# An antibody Fv against D-alanine--poly(phosphoribitol) ligase subunit 2

The binder covers a surface of helices and loops where leucine, valine, isoleucine and phenylalanine side chains lie between an exposed serine and several acidic residues. This surface belongs to D-alanine--poly(phosphoribitol) ligase subunit 2 from Solirubrobacterales. All structures and binding changes described here are computed, not observed in experiments.

Target sequence: MSGPQALEPIVGDLIREAIQVDVPAVDTDLIETGLLDSLALVTLITELEREFGFQLPLDDFDVERFRTVERIAAFVAEHRPEAEGSAA

Starting Fv: VH: QVQLVQSGAEVKKPGSSVKVSCKASGGSFNTSLIGWVRQAPGQGLEWVGSVFLLLDQINYARKFQGRVTITADKSSNIAYMELTSLRFEDTAVYYCARDDFLKMLLGRGTADDPIDVWGQGTTVTVSS VL: QSALTQPPSASGSPGQSVTISCTGTYNDDGFWEFLSWYQQHAGKVPKLMIFEASKRPSGVPDRFSGSKSGNTASLTVSGLQAEDEADYYCSSIEISDEPQVFGGGTKLTVL

In silico complex, binder last:
Amino acid sequence: MSGPQALEPIVGDLIREAIQVDVPAVDTDLIETGLLDSLALVTLITELEREFGFQLPLDDFDVERFRTVERIAAFVAEHRPEAEGSAA
Amino acid sequence: QVQLVQSGAEVKKPGSSVKVSCKASGGSFNTSLIGWVRQAPGQGLEWVGSVFLLLDQINYARKFQGRVTITADKSSNIAYMELTSLRFEDTAVYYCARDDFLKMLLGRGTADDPIDVWGQGTTVTVSS
Amino acid sequence: QSALTQPPSASGSPGQSVTISCTGTYNDDGFWEFLSWYQQHAGKVPKLMIFEASKRPSGVPDRFSGSKSGNTASLTVSGLQAEDEADYYCSSIEISDEPQVFGGGTKLTVL
């Protein structure tokens, strides 16, 4: 049973490992600060999909969901496959 | 269908400026990269710069830094490229191109959904 | 000059295969994930033929294929046809301090 807040450290680690950026706080605006550019965004999306086993819906992509670690973690919690213990 | 229509040909004197427009219609604009590529007579393709509309990220080739300005008007779907301090070697056809940047880089292109669309080109001639 | 080096020309007879190389000058493996090939007929706008080094957009014949090995990407045109006569450019993102670059181009002649 993990909530969105439990995913925040994992998302922070992915950002550090994938695009070599240390994020000071979970509410740091990654786009306004310039930490997340176009290549970093693609790399991050690739790593999130790989780590959490889902495919981002690009047709309805909303960049506001990716502005902070908090929002990315919440987005992942909404879109990742059900954890163990679900029958259907 | 996706189309890019560019402004008409320009004849300019050295030291002046030119501003080329590129109007996009059709397709998703919010995940698009609008790039500017030029081709001098008998020469290859040369990247000038781009705007990634999703992040408002603008990039210029080092060669053009300080002389080029790329802007976009999202409400009208028009991108602009302005080149200042024109030189004879700036004589070229200037293309705008739209890529569905996220779909292309994430490998999600599909049949019947073109990844790239090019404008018809705008000839800029610099002569005295 | 360009950070992507291509031969200035290539040629083949109808039905044969031709391979055009594109060699990078950097040592970052990321180069290959974003490499594209463009075809340009005389007087026409460029057309994307290959993206991500080896993928074909819809509408591009499967006789066009891309590959990579070491510091070199390759475009192979098999079953060469007269309409394949064109200029071919490789392009990649984030080479050195340039967000995008094109190779110098290869003029393919069908004999």

Antibody residues carry H: or L: for the heavy or light chain, and target residues have no prefix. Numbering is sequential along each chain. Each variant is made from, and compared with, the template, the best design up to that point.

## CDR-H3 and its neighbours

The first variant combines H:Thr31Asp, H:Leu105Ser, H:Leu106Met and H:Arg108Pro, and predicted affinity falls. In the template, H:Thr31 rests against Phe61, both leucines touch Val42, and H:Leu106 also reaches Ile45 and Leu58. H:Arg108 forms a salt bridge with Glu49, touches Gln55 and hydrogen-bonds to the Leu56 backbone. The variant cannot be placed reliably on the target. Losing nonpolar surface and a positive charge plausibly hurts, but no single mutation can be blamed.

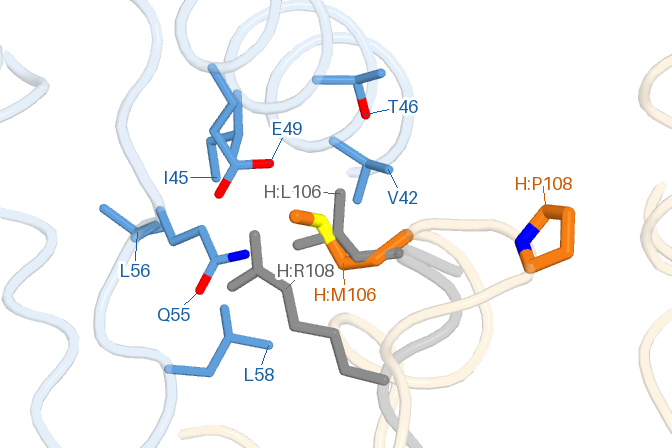
H:Leu106Met and H:Arg108Pro near Val42, Ile45, Glu49 and Leu58, with old side chains gray, new ones orange and target residues blue. These views use one predicted model apiece and draw its polar contacts as dashes; the text goes by what most predictions agree on, which may be fewer bonds.

With H:Thr31Ser, H:Leu54Phe, H:Leu106Phe and H:Arg108Lys, the modelled interaction gets much weaker. H:Leu54 normally lies against Phe61 and Val63, but this variant's binding position is also uncertain. Lysine keeps the charge at H:108, so either charge alone is insufficient or other changes, such as the bulky rings, are responsible.

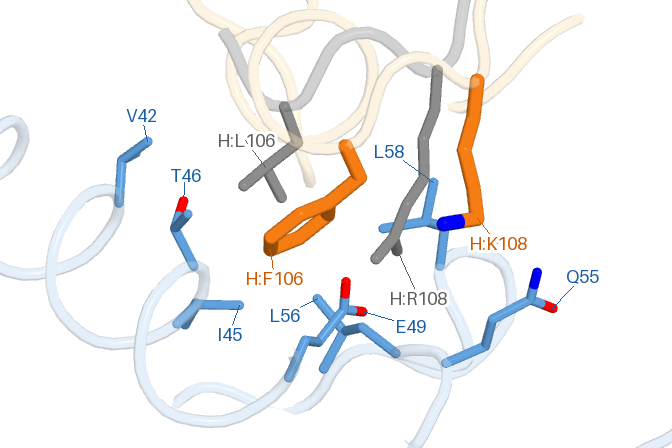
H:Leu106Phe and H:Arg108Lys beside Val42, Ile45, Glu49 and Leu58.

H:Phe101Tyr raises predicted affinity sharply. The phenylalanine sits against Ser38, whereas the tyrosine only grazes it, and L:Glu98 gains a hydrogen bond to that serine. The added hydroxyl may help organize the neighbouring loops more than it grips the target. This variant becomes the template.

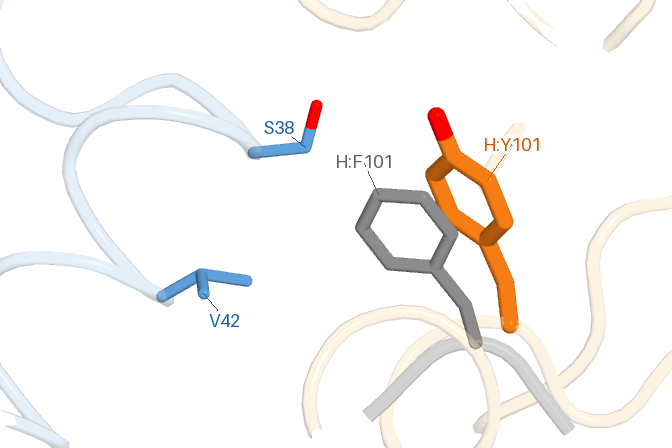
H:Phe101Tyr beside Ser38 and Val42.

## The light-chain loops and the Asp59 edge

L:Asp29Glu leaves predicted affinity essentially unchanged. Neither acid makes lasting contact with the target from this CDR-L1 position, so the extra methylene has little to act on. The template keeps aspartate.

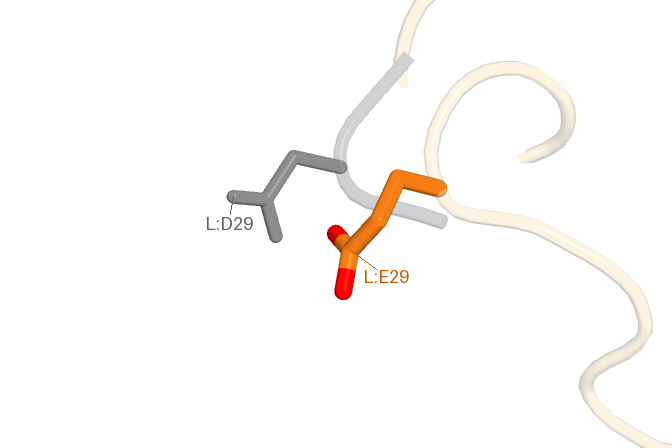
L:Asp29Glu, with no target residue close enough to draw.

Together, H:Asn30Lys, H:Thr31Ile, H:Lys103Arg and L:Pro99His outperform the template in silico. Arginine preserves the lysine's contact with Leu58 and salt bridge to Asp59. H:Ile31 brushes Phe61, which the threonine no longer reliably reaches in this template, while H:30 and L:99 stay out of contact. Added positive charge may suit this acidic target, but the credit cannot be divided. All four mutations are carried forward.

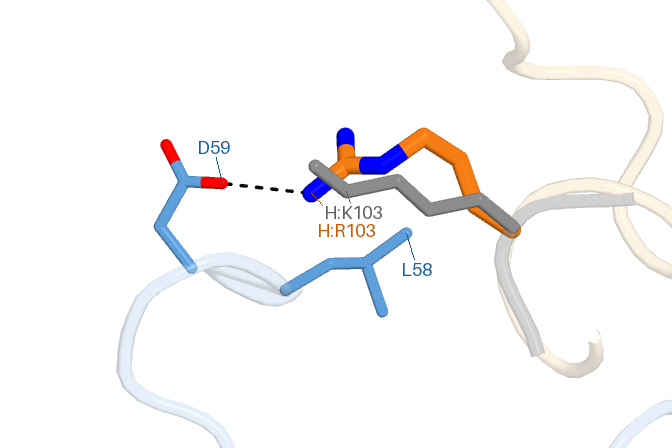
H:Lys103Arg next to Leu58 and Asp59.

Predicted affinity increases with L:Ile93Leu, which joins the template. Neither isomer engages the target, but L:Glu98, in the same CDR-L3 loop, now lies against Leu39. Moving the side-chain branch probably adjusts how the loop sits.

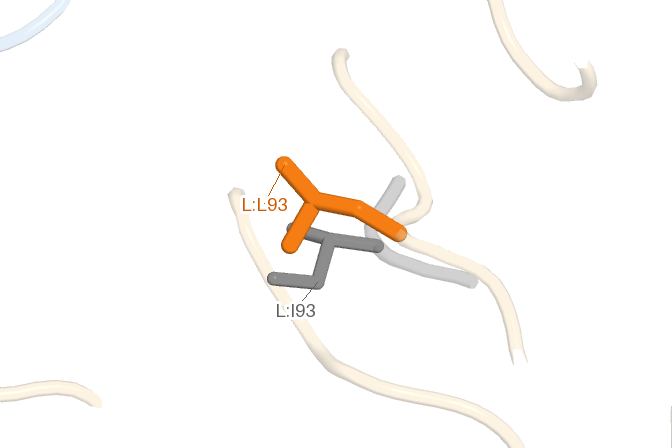
L:Ile93Leu, with no target residue within drawing range.

L:Ser54Asn performs about as well as the template in silico and is not kept. This CDR-L2 position has no consistent target contact with either small polar residue.

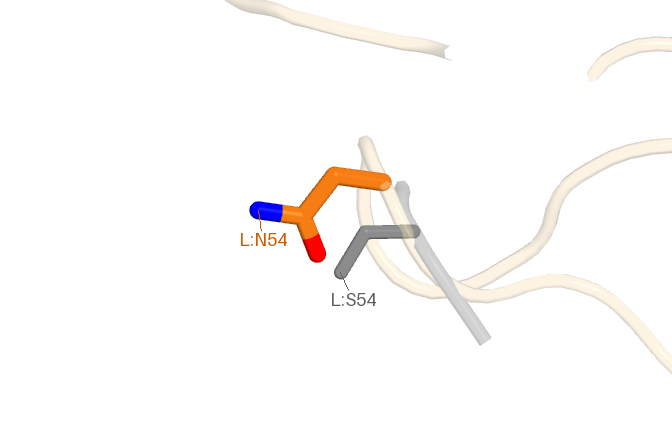
L:Ser54Asn, shown without target residues because none is near.

## The hydrophobic patch and Ser38

The H:Leu102Phe variant is predicted to bind far more weakly. The leucine nestles among Leu41, Ile45, Leu58 and Phe61. Phenylalanine keeps these partners and adds Val42, while H:Arg108 picks up Gln55 and the Leu56 backbone. The added contacts do not explain the loss, though a flat, rigid ring may fit this patch less comfortably than a branched aliphatic chain.

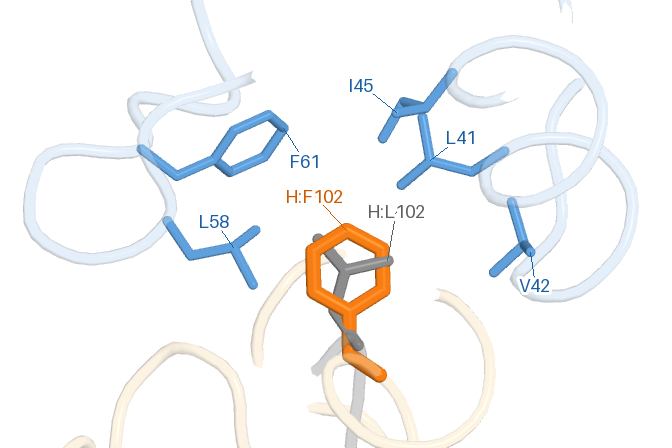
H:Leu102Phe among Leu41, Val42, Ile45, Leu58 and Phe61.

L:Glu98Tyr makes the modelled interaction much weaker. Glutamate hydrogen-bonds to Ser38 and touches Leu39, whereas tyrosine merely leans on Ser38. H:Gln57 also loses its hydrogen bonds to the serine's side chain and backbone, although H:Leu54 gains Leu41. The ring appears to disrupt a polar network shared by both antibody chains.

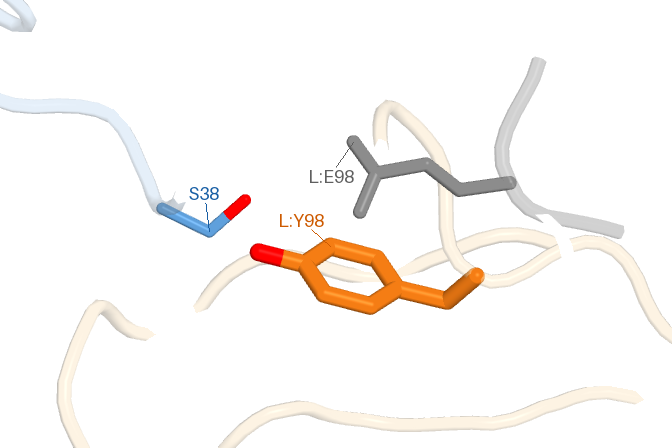
L:Glu98Tyr at Ser38, with the old binder laid onto the new pose.

With H:Pro114Gly, predicted affinity decreases. Neither residue holds onto the target, yet L:Glu98 loses its contact with Leu39. Proline restricts the backbone and glycine frees it, so a looser CDR-H3 base may unsettle the adjoining light chain.

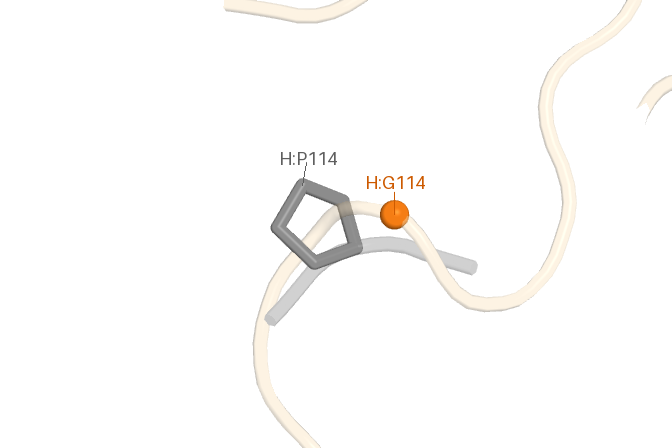
H:Pro114Gly, with no target residue near enough to show.

The reversion H:Tyr101Phe underperforms by a wide margin in silico. Both rings only skim Ser38, but without the hydroxyl, L:Glu98 slips away from Leu39. This agrees with the earlier gain from tyrosine and again suggests a supporting role.

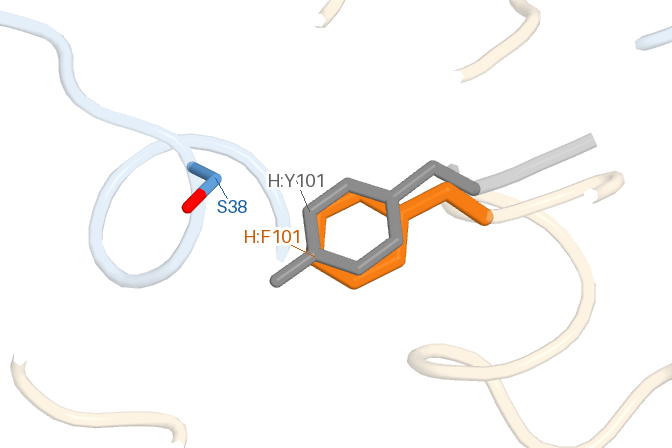
H:Tyr101Phe beside Ser38.

H:Tyr101Gly also lowers predicted affinity steeply. The light touch on Ser38 disappears, H:Leu102 loses Leu41, and H:Leu105 loses Val42. The ring may brace the loop's leucines, though the phenylalanine variant indicates that a ring alone is not enough.

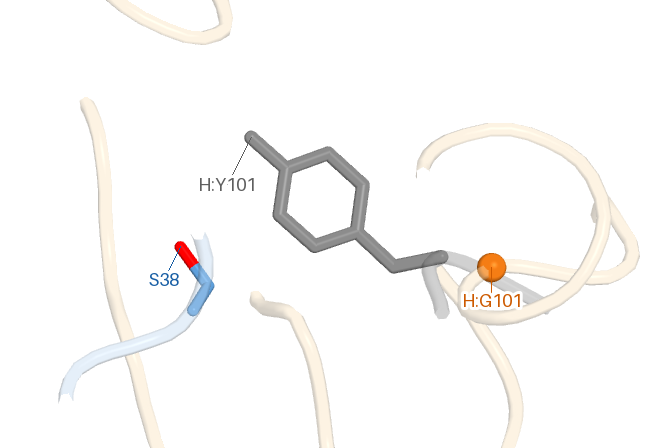
H:Tyr101Gly near Ser38.

When H:Leu53Pro is introduced, the Fv is predicted to bind much more weakly. This CDR-H2 position has no stable target contact before or after. Elsewhere, H:Leu102 loses Phe61 and L:Glu98 loses Leu39, while H:Gln57 gains Asp37 and H:Arg108 gains Gln55. Such scattered shifts suggest that proline distorts the loop and changes how the Fv is seated.

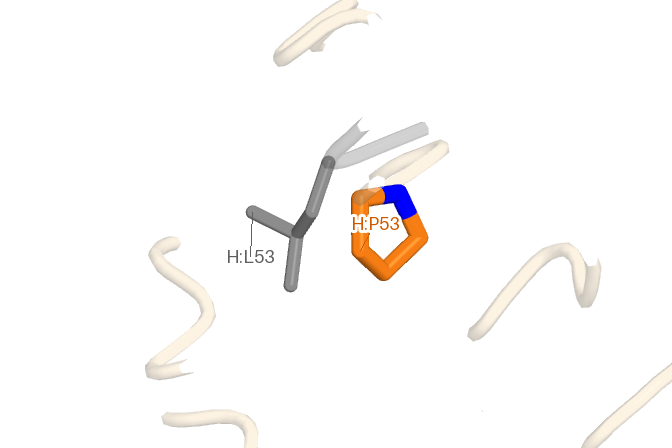
H:Leu53Pro, with no target residue in drawing range.

H:Leu105Asn brings a large fall in predicted affinity. Leucine spans Ser38, Leu39 and Val42, but asparagine retains only Val42, and H:Leu102 loses Phe61. Closer contact of H:Tyr101 with Ser38, and of H:Arg108 with Gln55 and the Leu56 backbone, does not compensate. An amide is probably a poor cover for this largely nonpolar helix face.

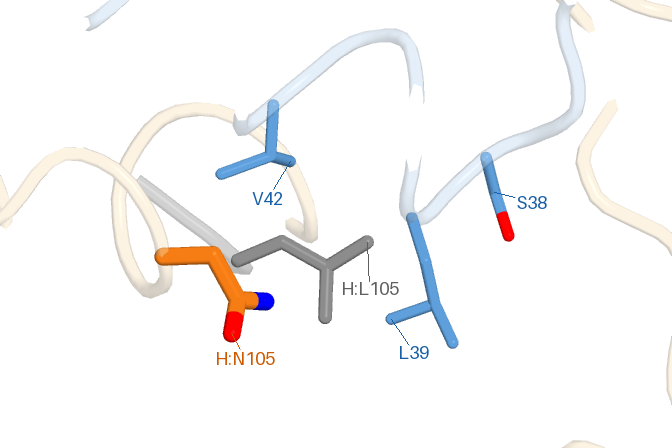
H:Leu105Asn against Ser38, Leu39 and Val42.

## CDR-H2 and the surrounding loops

A variant carrying H:Gln57Thr, L:Phe34Tyr, L:Leu93Ile and L:Ile95Val underperforms in silico. The shorter threonine loses the glutamine's hydrogen bonds to Ser38. Valine at L:95 still touches Leu39, and L:34 and L:93 remain out of contact. L:Glu98 loses Leu39, as might be expected from undoing L:Ile93Leu. Either loss could contribute, and this variant does not separate them.

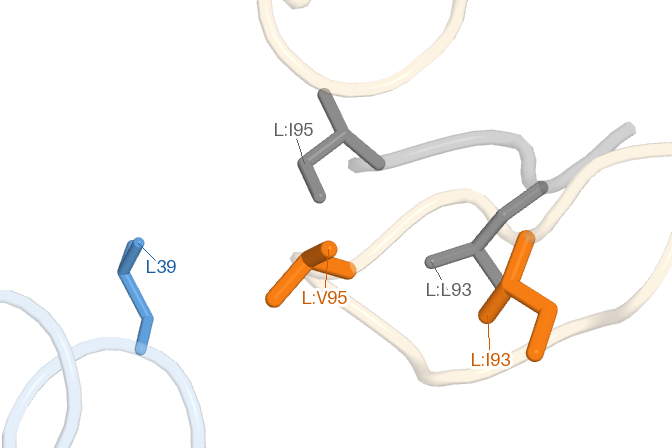
L:Ile95Val and L:Leu93Ile, with Leu39 of the target.

H:Leu54Met has no appreciable effect on predicted affinity. Methionine covers Phe61 and Val63 as leucine does, suggesting that a flexible nonpolar chain of similar size serves equally well. Leucine stays in the template.

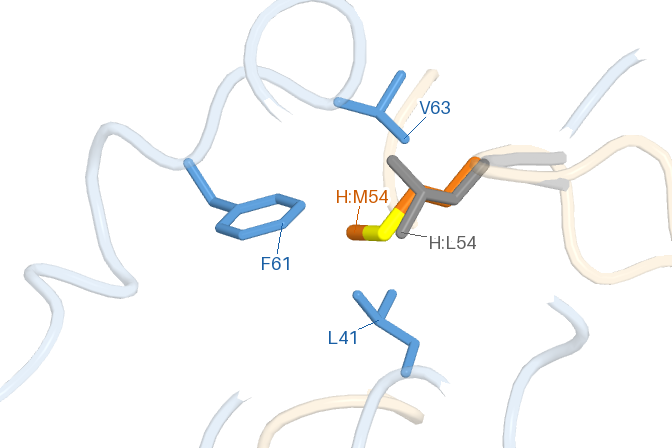
H:Leu54Met near Leu41, Phe61 and Val63.

The modelled interaction gets weaker with H:Gln57Tyr. Tyrosine gives up the hydrogen bonds to Ser38 for one to the Leu36 backbone and a contact with Asp37. H:Leu55 loses Ser38 and L:Glu98 loses Leu39, although H:Leu54 gains Leu41 and H:Arg108 gains Gln55. Glutamine, whose amide can both donate and accept hydrogen bonds, seems better matched to the serine than either replacement tried.

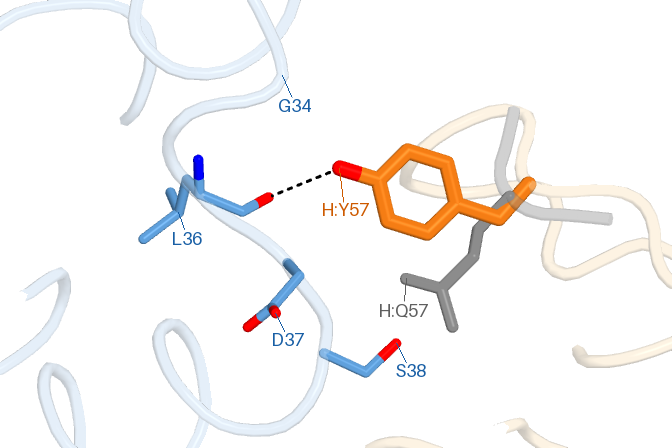
H:Gln57Tyr beside Leu36, Asp37 and Ser38.

Combining H:Ser28Gly, H:Leu54His, H:Leu102Phe and H:Asp113Asn decreases predicted affinity greatly. Glycine loses the serine's faint contact with Asp59, histidine keeps Val63 but not Phe61, and H:Phe102 gains Val42 while also losing Phe61. H:Leu55 loses Asp37, while H:Gln57 settles against Ser38 and H:Arg108 bonds to the Leu56 backbone. Asparagine removes a negative charge near Asp59, but any benefit is hidden. H:Leu102Phe is costly by itself and could account for much of the decline.

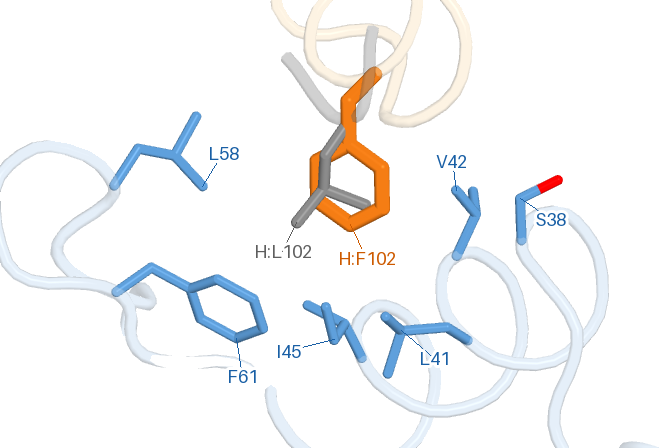
H:Leu102Phe with Leu41, Val42, Ile45, Leu58 and Phe61.

## The resulting complex

The best design overall carries H:Asn30Lys, H:Thr31Ile, H:Phe101Tyr, H:Lys103Arg, L:Ile93Leu and L:Pro99His. It is predicted to bind far more tightly than the starting Fv, and its interface is modelled with confidence.

Final Fv: VH: QVQLVQSGAEVKKPGSSVKVSCKASGGSFKISLIGWVRQAPGQGLEWVGSVFLLLDQINYARKFQGRVTITADKSSNIAYMELTSLRFEDTAVYYCARDDYLRMLLGRGTADDPIDVWGQGTTVTVSS VL: QSALTQPPSASGSPGQSVTISCTGTYNDDGFWEFLSWYQQHAGKVPKLMIFEASKRPSGVPDRFSGSKSGNTASLTVSGLQAEDEADYYCSSLEISDEHQVFGGGTKLTVL

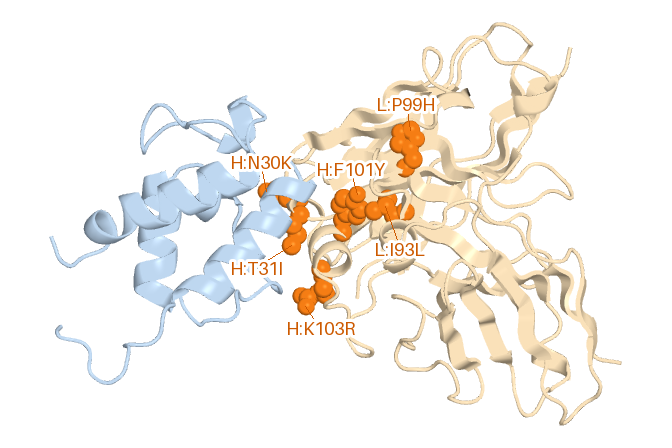
The whole final complex, with the target pale blue, the binder pale orange and side chains that differ from the start as orange spheres.

## What this target wants from a binder

The predictions favor aliphatic side chains over the hydrophobic patch. H:Leu102, H:Leu105 and H:Leu106 together cover Leu39, Leu41, Val42, Ile45, Leu58 and Phe61. H:Leu55 reaches Ile31 and Leu41, and either leucine or methionine at H:54 covers Phe61 and Val63.

At Ser38, they favor hydrogen bonding from H:Gln57 and L:Glu98. At the acidic edges, the best model pairs H:Arg103 with Asp59 and H:Arg108 with Glu49, although neither position is tested alone. H:Tyr101, L:Leu93, H:Leu53 and H:Pro114 appear to support these contacts while making little or none themselves.

The changes to avoid, on these predictions, are phenylalanine at H:102, asparagine at H:105, tyrosine in place of either hydrogen-bonding partner of Ser38, and loss of the hydroxyl or ring at H:101. Proline at H:53 and glycine at H:114 are also disfavored, probably because they disturb the loops that present the contact residues.